# Mutating an antibody Fv against a helix-turn-helix transcriptional regulator

The surface covered by this antibody consisted of two helical stretches and their neighboring loops, where aromatic and aliphatic side chains lay among positively charged ones. It belonged to a helix-turn-helix transcriptional regulator from Lactobacillales, possibly one domain of the full protein. Everything said here about structures and binding came from computational prediction rather than measurement.

Target sequence: MYTKEGDNINSILKNSSIKRYRQFAGYTQKSLSSELNIPLSTYRQKEQGRTSFSDNEKEKIKAIFSRKIGRVTIDDIFFN

Starting Fv: VH: EVQLLESGGDLIQPGGSLRLSCAASGVTFSDYPMSWVRQAPGKGLEWVSIIPGGGITYYADSVKGRFTISRDNSKNTLYLQMHSLRAEDTAVYYCARGQGPFYMGVWGKGTTVTVSS VL: DIVMTQSPSFLSASVGDRVTITCRASQGIDNYLAWYQQKPGKAPKLLIQAASTLQSGVPSRFSGSGSGTEFTLTISSLQPEDFATYYCQQGEGTKYTFGQGTKVEIK

Structure prediction before any mutation:
Amino acid sequence: MYTKEGDNINSILKNSSIKRYRQFAGYTQKSLSSELNIPLSTYRQKEQGRTSFSDNEKEKIKAIFSRKIGRVTIDDIFFN
Amino acid sequence: EVQLLESGGDLIQPGGSLRLSCAASGVTFSDYPMSWVRQAPGKGLEWVSIIPGGGITYYADSVKGRFTISRDNSKNTLYLQMHSLRAEDTAVYYCARGQGPFYMGVWGKGTTVTVSS
Amino acid sequence: DIVMTQSPSFLSASVGDRVTITCRASQGIDNYLAWYQQKPGKAPKLLIQAASTLQSGVPSRFSGSGSGTEFTLTISSLQPEDFATYYCQQGEGTKYTFGQGTKVEIK
């Protein structure tokens, strides 16, 4: 479902690379959701773009992926 | 300007071992994912392996268990240790600096590995 | 592994021609596709990433489009320096694959 132009929700659906970076860092949805301390179903909805990651969640994800991959930015993961 | 220079290619018999090196200059090496990509004579490109700055590694199925990618960030050098070499490993081996972890933005000139009895 | 299939494998064209090369993925890869140019005896050069994003210094006559499973590289007016082999590459996941290549030669 598409929303108004410039909406953060549309950016989530089209520009997010979270799945690519999660897989590259060696995480399943289950193991990452566990490390973020959120339910798997909640994580799945966020990764699918149905709901947003909070700023705190984005920073945690950046830190987690950076340990495995090296330098990775919020823009790389969520807006690229 | 970033420059990548591969070395260590040689003629070797099947079953042999060889270590390739790639020296990087003009860059903060540790920030970048590094890959090996090979090209058999007259053939297309085949991705071989990647190592980002954080040390996680991935391999093409064709080389998994036989090749080991590594890096020494203090020396700005990428390595490919090859064991149990086969004729089908014959190729020019390119070192590549990542454009992020998914694309290869800067390439070396290549080093030639020939595996022949 | 995701198989990338290019068509045509070989193409003969004249300077000034519009050239179109197609790349198909065996499964959906969103826009996670790059195009490379390789001239004889040289290393490949990245032209386009994310299906349509031109790299710095790449002439505007090059463009890319597509998403999902079908992608196109277009050269709007072929120049002498564009005679080369072109490769697509998927960047989805952790194991990357290239198409078999499309050689563009002088007619």

Residues are numbered sequentially along each chain, without an antibody numbering scheme. HC and LC mark the binder's heavy and light chains.

In the starting model, target F24 was surrounded by HC I50, P52, I56, Y58, P101 and F102, along with LC T94. Target R20 lay against HC F102 and LC Y32 and made hydrogen bonds to HC Y103 and the LC G91 backbone. In CDR-H2, HC G53 and G54 formed backbone hydrogen bonds with target I69. Each variant was compared with the incumbent, the best design up to that point.

## HC P to T at position 101

Changing P to T at HC position 101, in CDR-H3, lowered predicted affinity. Threonine rested against target Y21 and F24 just as proline had, so the contacts did not explain the loss. Proline's ring may have helped hold the loop in shape.

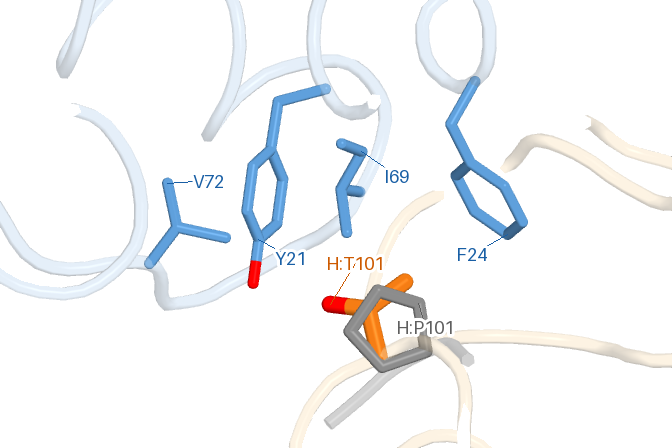
HC P to T at position 101 near target Y21 and F24, with the old side chain gray, the new one orange and target residues blue. Dashes in these pictures mark polar contacts in a single prediction; the text counts only contacts that most of the models share.

## HC G to Q at position 54

The mutation G to Q at HC position 54 was computed to be unfavorable. Glutamine leaned on target K68, but the glycine's backbone hydrogen bond with target I69 disappeared. HC Y103 also lost its bond to target R20, while LC Y32 gained one to target S17. Glycine allows backbone angles that other residues resist, and this turn may have needed them.

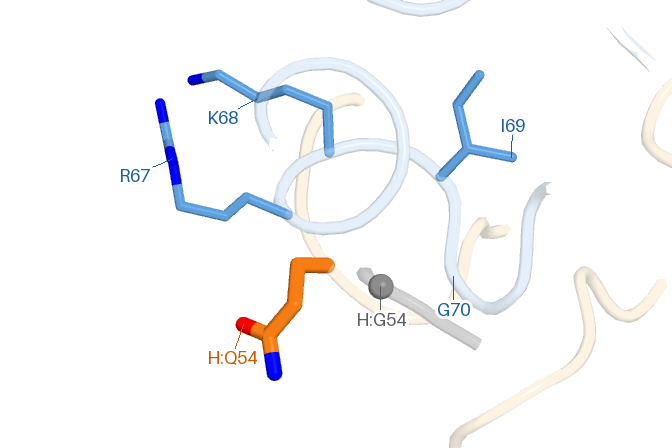
HC G to Q at position 54 beside target R67, K68, I69 and G70.

## HC I to Y at position 56 and P to K at position 101

Pairing I to Y at HC position 56 with P to K at HC position 101 was predicted to diminish binding. Tyrosine met target G26 in place of F24, A25 and K68, and lysine kept only target Y21. HC F102 came off target F24 too. Target R20 exchanged its hydrogen bonds to HC Y103 and LC G91 for salt bridges with LC D30 and E92, which apparently could not make up for the thinner packing around target F24.

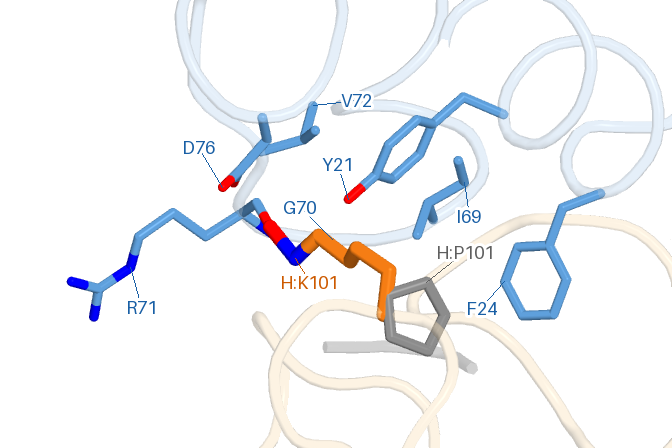
HC P to K at position 101 with target Y21, F24 and I69 among the residues drawn.

## HC Y to L at position 58 and P to F at position 101

Predicted affinity was much lower with Y to L at HC position 58 and P to F at HC position 101. The variant could not be placed reliably on the target. Both original residues had touched target F24, and leucine had no hydroxyl to replace the tyrosine's hydrogen bond to that residue's backbone, though either mutation could have been responsible.

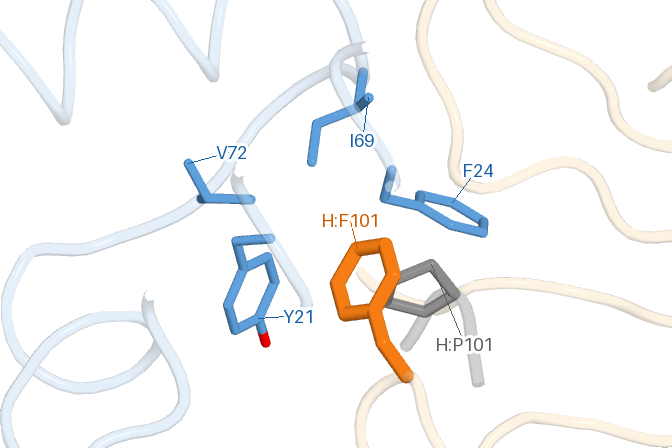
HC P to F at position 101 near target Y21, F24, I69 and V72.

## HC P to K at position 52 and G to F at position 53

The calculation strongly disfavored P to K at HC position 52 combined with G to F at HC position 53. No dependable binding geometry emerged. Proline had fitted against target F24 and I69, a greasy setting that plausibly suited a long, charged lysine poorly, but the phenylalanine's share could not be separated.

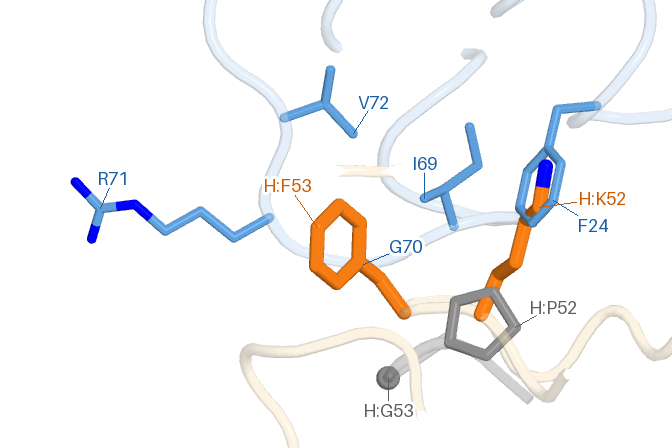
HC P to K at position 52 and G to F at position 53, laid onto the earlier design's pose, near target F24, I69 and R71.

## HC G to F at position 55 and LC Y to V at position 32

A variant carrying G to F at HC position 55 and Y to V at LC position 32 had lower predicted affinity. Its placement was uncertain, leaving no new contacts to interpret. The glycine had only grazed target K68, while the tyrosine had offered target R20 a broad ring that valine could not supply.

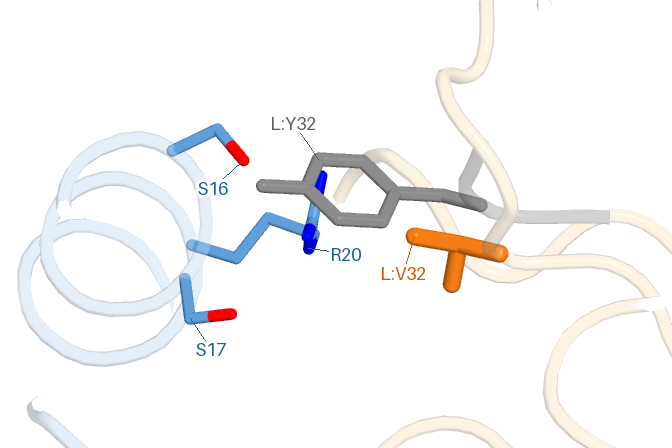
LC Y to V at position 32 near target S16, S17 and R20.

## HC P to V at position 52 and LC G to K at position 91

Together, P to V at HC position 52 and G to K at LC position 91 were predicted to diminish binding sharply. Again the model settled on no trustworthy arrangement. Lysine put a positive charge where the glycine backbone had bonded to target R20, and branched valine may have fitted badly between target F24 and I69.

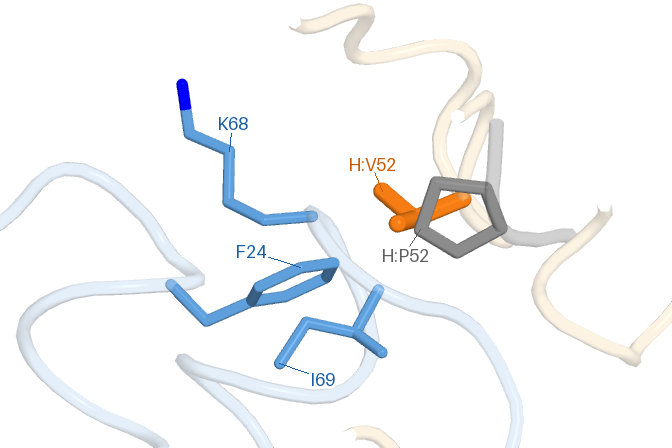
HC P to V at position 52, laid onto the earlier design's pose, near target F24, K68 and I69.

## HC G to R at position 53 and G to S at position 100

Introducing G to R at HC position 53 and G to S at HC position 100 was predicted to boost binding. Arginine kept the backbone bond with target I69, lay along target I69 and G70, and hydrogen-bonded to the backbone of target S66. Exposed carbonyls near a helix end are natural partners for arginine. Serine brushed target Y21, where glycine had made no lasting contact, and HC D31 gained a salt bridge with target R71. The contacts pointed toward the arginine, although neither mutation was tested alone. Both entered the new incumbent.

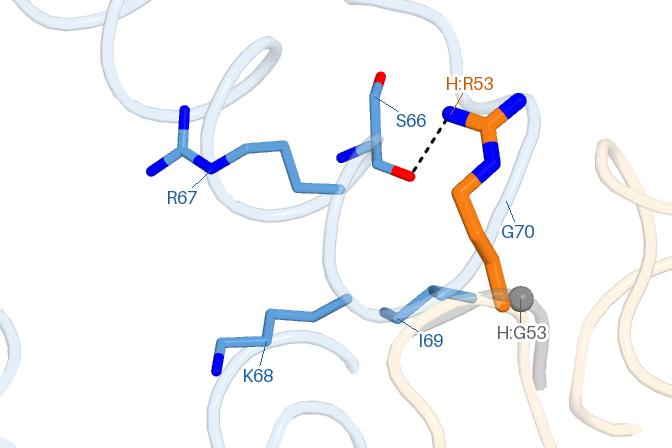
HC G to R at position 53, with the old binder laid onto the new pose, beside target S66, I69 and G70.

## LC Y to F at position 32 and T to V at position 94

The LC mutations Y to F at position 32 and T to V at position 94 were computed to be unfavorable as a pair. Each removed a hydroxyl while preserving its contact, with target R20 and F24 respectively. Farther away, HC D31 stopped resting against target R71. The local contacts offered no clear explanation.

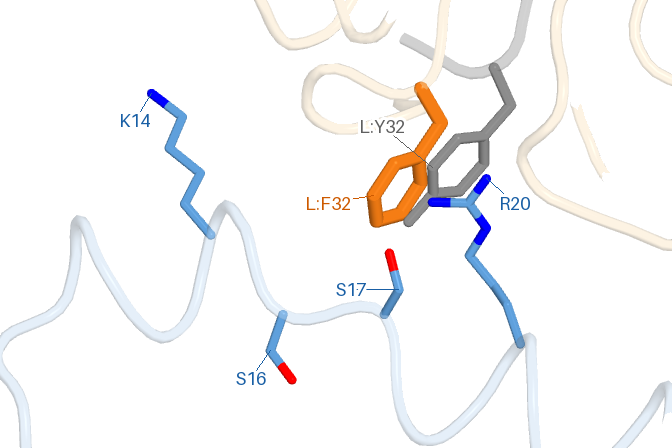
LC Y to F at position 32 near target K14, S16, S17 and R20.

## HC P to V at position 52 and Y to F at position 103

With P to V at HC position 52 and Y to F at HC position 103, predicted affinity fell steeply. Valine retained target I69 but lost F24, and phenylalanine gave up the tyrosine's faint contact with target R20. The LC G91 bond to target R20 vanished, although LC D30 gained a salt bridge there. Both variants containing this valine had fared very poorly, which cast suspicion on it without isolating it.

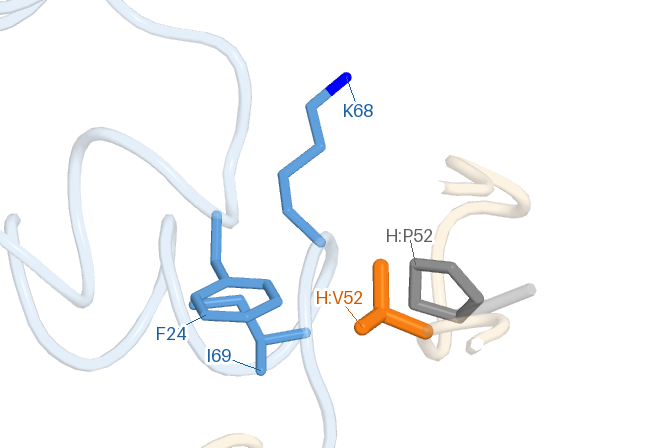
HC P to V at position 52 beside target F24, K68 and I69.

## HC I to S at position 56 and LC T to F at position 94

The calculation disfavored I to S at HC position 56 together with T to F at LC position 94. Isoleucine had by now only skimmed target F24 and G26, and serine made no steady contact. Phenylalanine reached target Q23 as well as F24, but the hydrogen bonds from HC Y58 to target F24 and from LC G91 to target R20 were lost. The larger ring may have displaced these neighbors, at a cost that new contacts elsewhere did not repay.

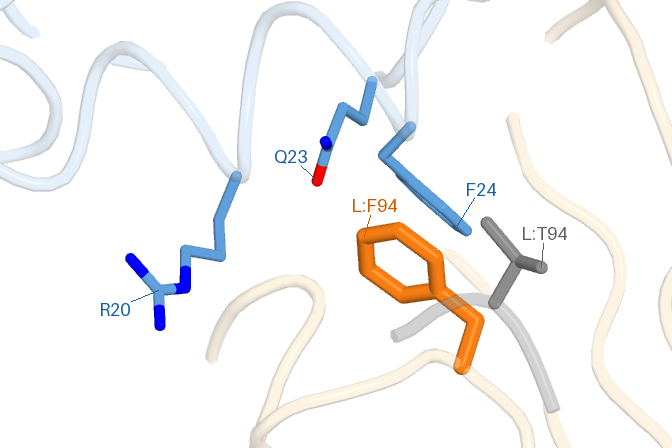
LC T to F at position 94 near target R20, Q23 and F24.

## HC I to F at position 56 and Y to D at position 58

Predicted affinity was lower for I to F at HC position 56 with Y to D at HC position 58. Phenylalanine settled against target F24, A25 and K68, but the short aspartate lost both the tyrosine's packing and its hydrogen bond to the target F24 backbone. That loss probably outweighed the added contact.

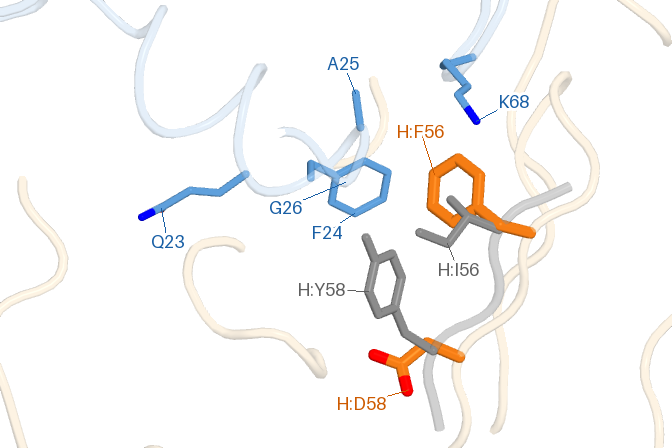
HC I to F at position 56 and Y to D at position 58 near target F24, A25 and K68.

## HC R to Y at position 53 and LC Y to D at position 32

Substituting R to Y at HC position 53 and Y to D at LC position 32 was predicted to diminish binding. The pose shifted. The new tyrosine hydrogen-bonded to target Y21 and lay along target I69 through V72, while aspartate formed a salt bridge with target R20. However, the arginine's bonds to target S66 and I69 were gone, as was the backbone bond between HC D31 and target R71. Attractive new contacts seemed not to compensate for disturbing the existing network.

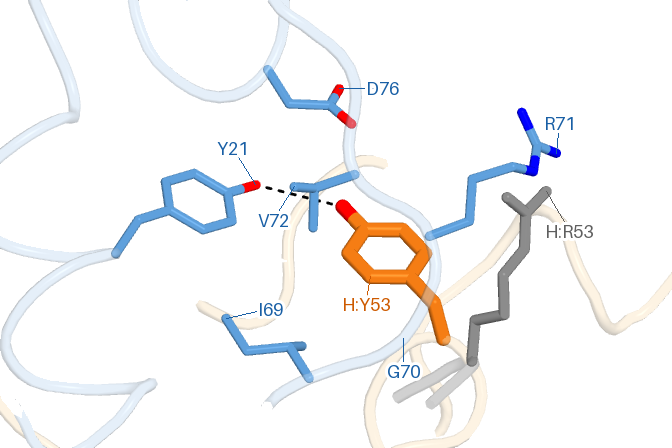
HC R to Y at position 53, with the old binder laid onto the new pose, near target Y21, I69, R71 and V72.

## HC P to S at position 52

On its own, P to S at HC position 52 raised predicted affinity. Serine preserved the contacts with target F24 and I69 and added a hydrogen bond to the target K68 backbone, while HC I56 regained target A25 and K68. The site appeared to suit a compact residue able to donate a hydrogen bond, consistent with the poor showing of the lysine and valine variants. The serine joined the incumbent.

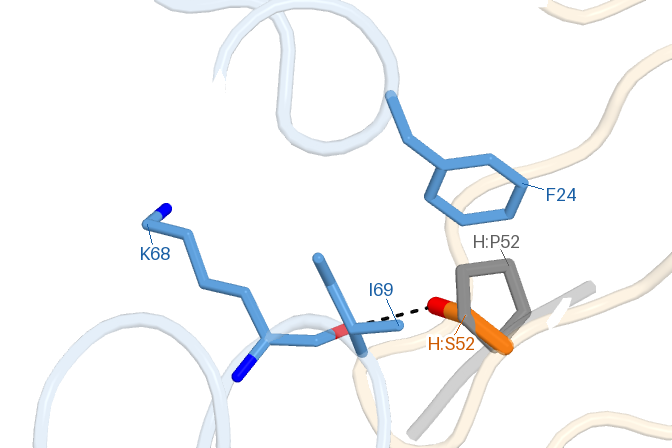
HC P to S at position 52 beside target F24, K68 and I69.

## LC Y to F at position 32 and G to D at position 93

The calculation favored Y to F at LC position 32 combined with G to D at LC position 93. Phenylalanine covered target S17 as well as R20, and aspartate lightly touched target R20, which glycine had not. The LC E92 backbone gained a hydrogen bond to target R20 and HC Y32 met target R71, while HC Y103 lost its bond to target R20 and HC F102 left target F24. Negative charge near the arginine may have helped, though no salt bridge appeared. The same phenylalanine had been in a disfavored pair earlier, so its own effect remained unresolved. Both mutations were kept.

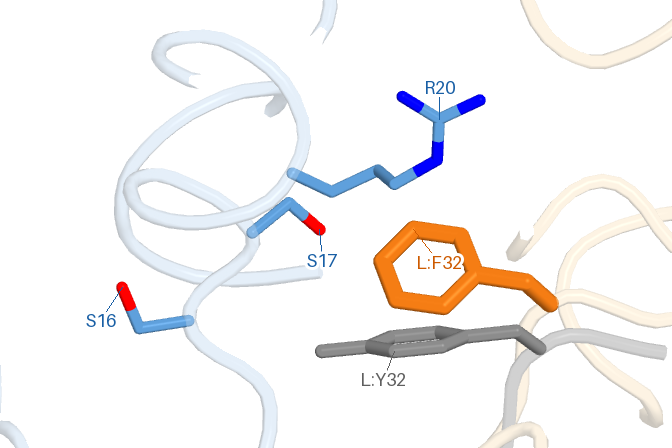
LC Y to F at position 32 beside target S16, S17 and R20.

## The resulting design

The best design overall carried HC S52, R53 and S100 with LC F32 and D93. Its predicted affinity was far higher than that of the starting Fv, and its interface was modelled with confidence.

Final Fv: VH: EVQLLESGGDLIQPGGSLRLSCAASGVTFSDYPMSWVRQAPGKGLEWVSIISRGGITYYADSVKGRFTISRDNSKNTLYLQMHSLRAEDTAVYYCARGQSPFYMGVWGKGTTVTVSS VL: DIVMTQSPSFLSASVGDRVTITCRASQGIDNFLAWYQQKPGKAPKLLIQAASTLQSGVPSRFSGSGSGTEFTLTISSLQPEDFATYYCQQGEDTKYTFGQGTKVEIK

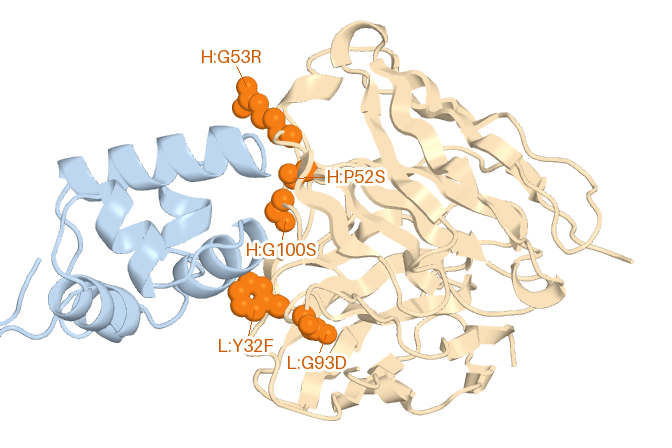
The whole final complex, with the target pale blue, the binder pale orange and side chains that differ from the start as orange spheres.

## What the predictions favored on this target

Around target Y21 and F24, the predictions favored a snug, mostly nonpolar enclosure. HC I50, Y58 and P101 lined target F24, with the tyrosine also bonding to its backbone, while HC F102 covered target Y21 and HC I56 the adjacent A25. Every variant that replaced HC I56, Y58 or P101, or LC T94, was disfavored, although most carried a second mutation.

Along target S66 to R71, they favored hydrogen bonds to the backbone, made by a small serine at HC 52, a long arginine at HC 53 and a flexible glycine at HC 54. Acidic HC D31 complemented target R71.

At target R20, they favored aromatic rings at LC 32 and HC 102 and backbone hydrogen bonds from LC G91 and E92, with LC D93 nearby. The calculations argued against lysine or valine at HC 52, and against trading established hydrogen bonds or packing for extra bulk or new salt bridges to target R20.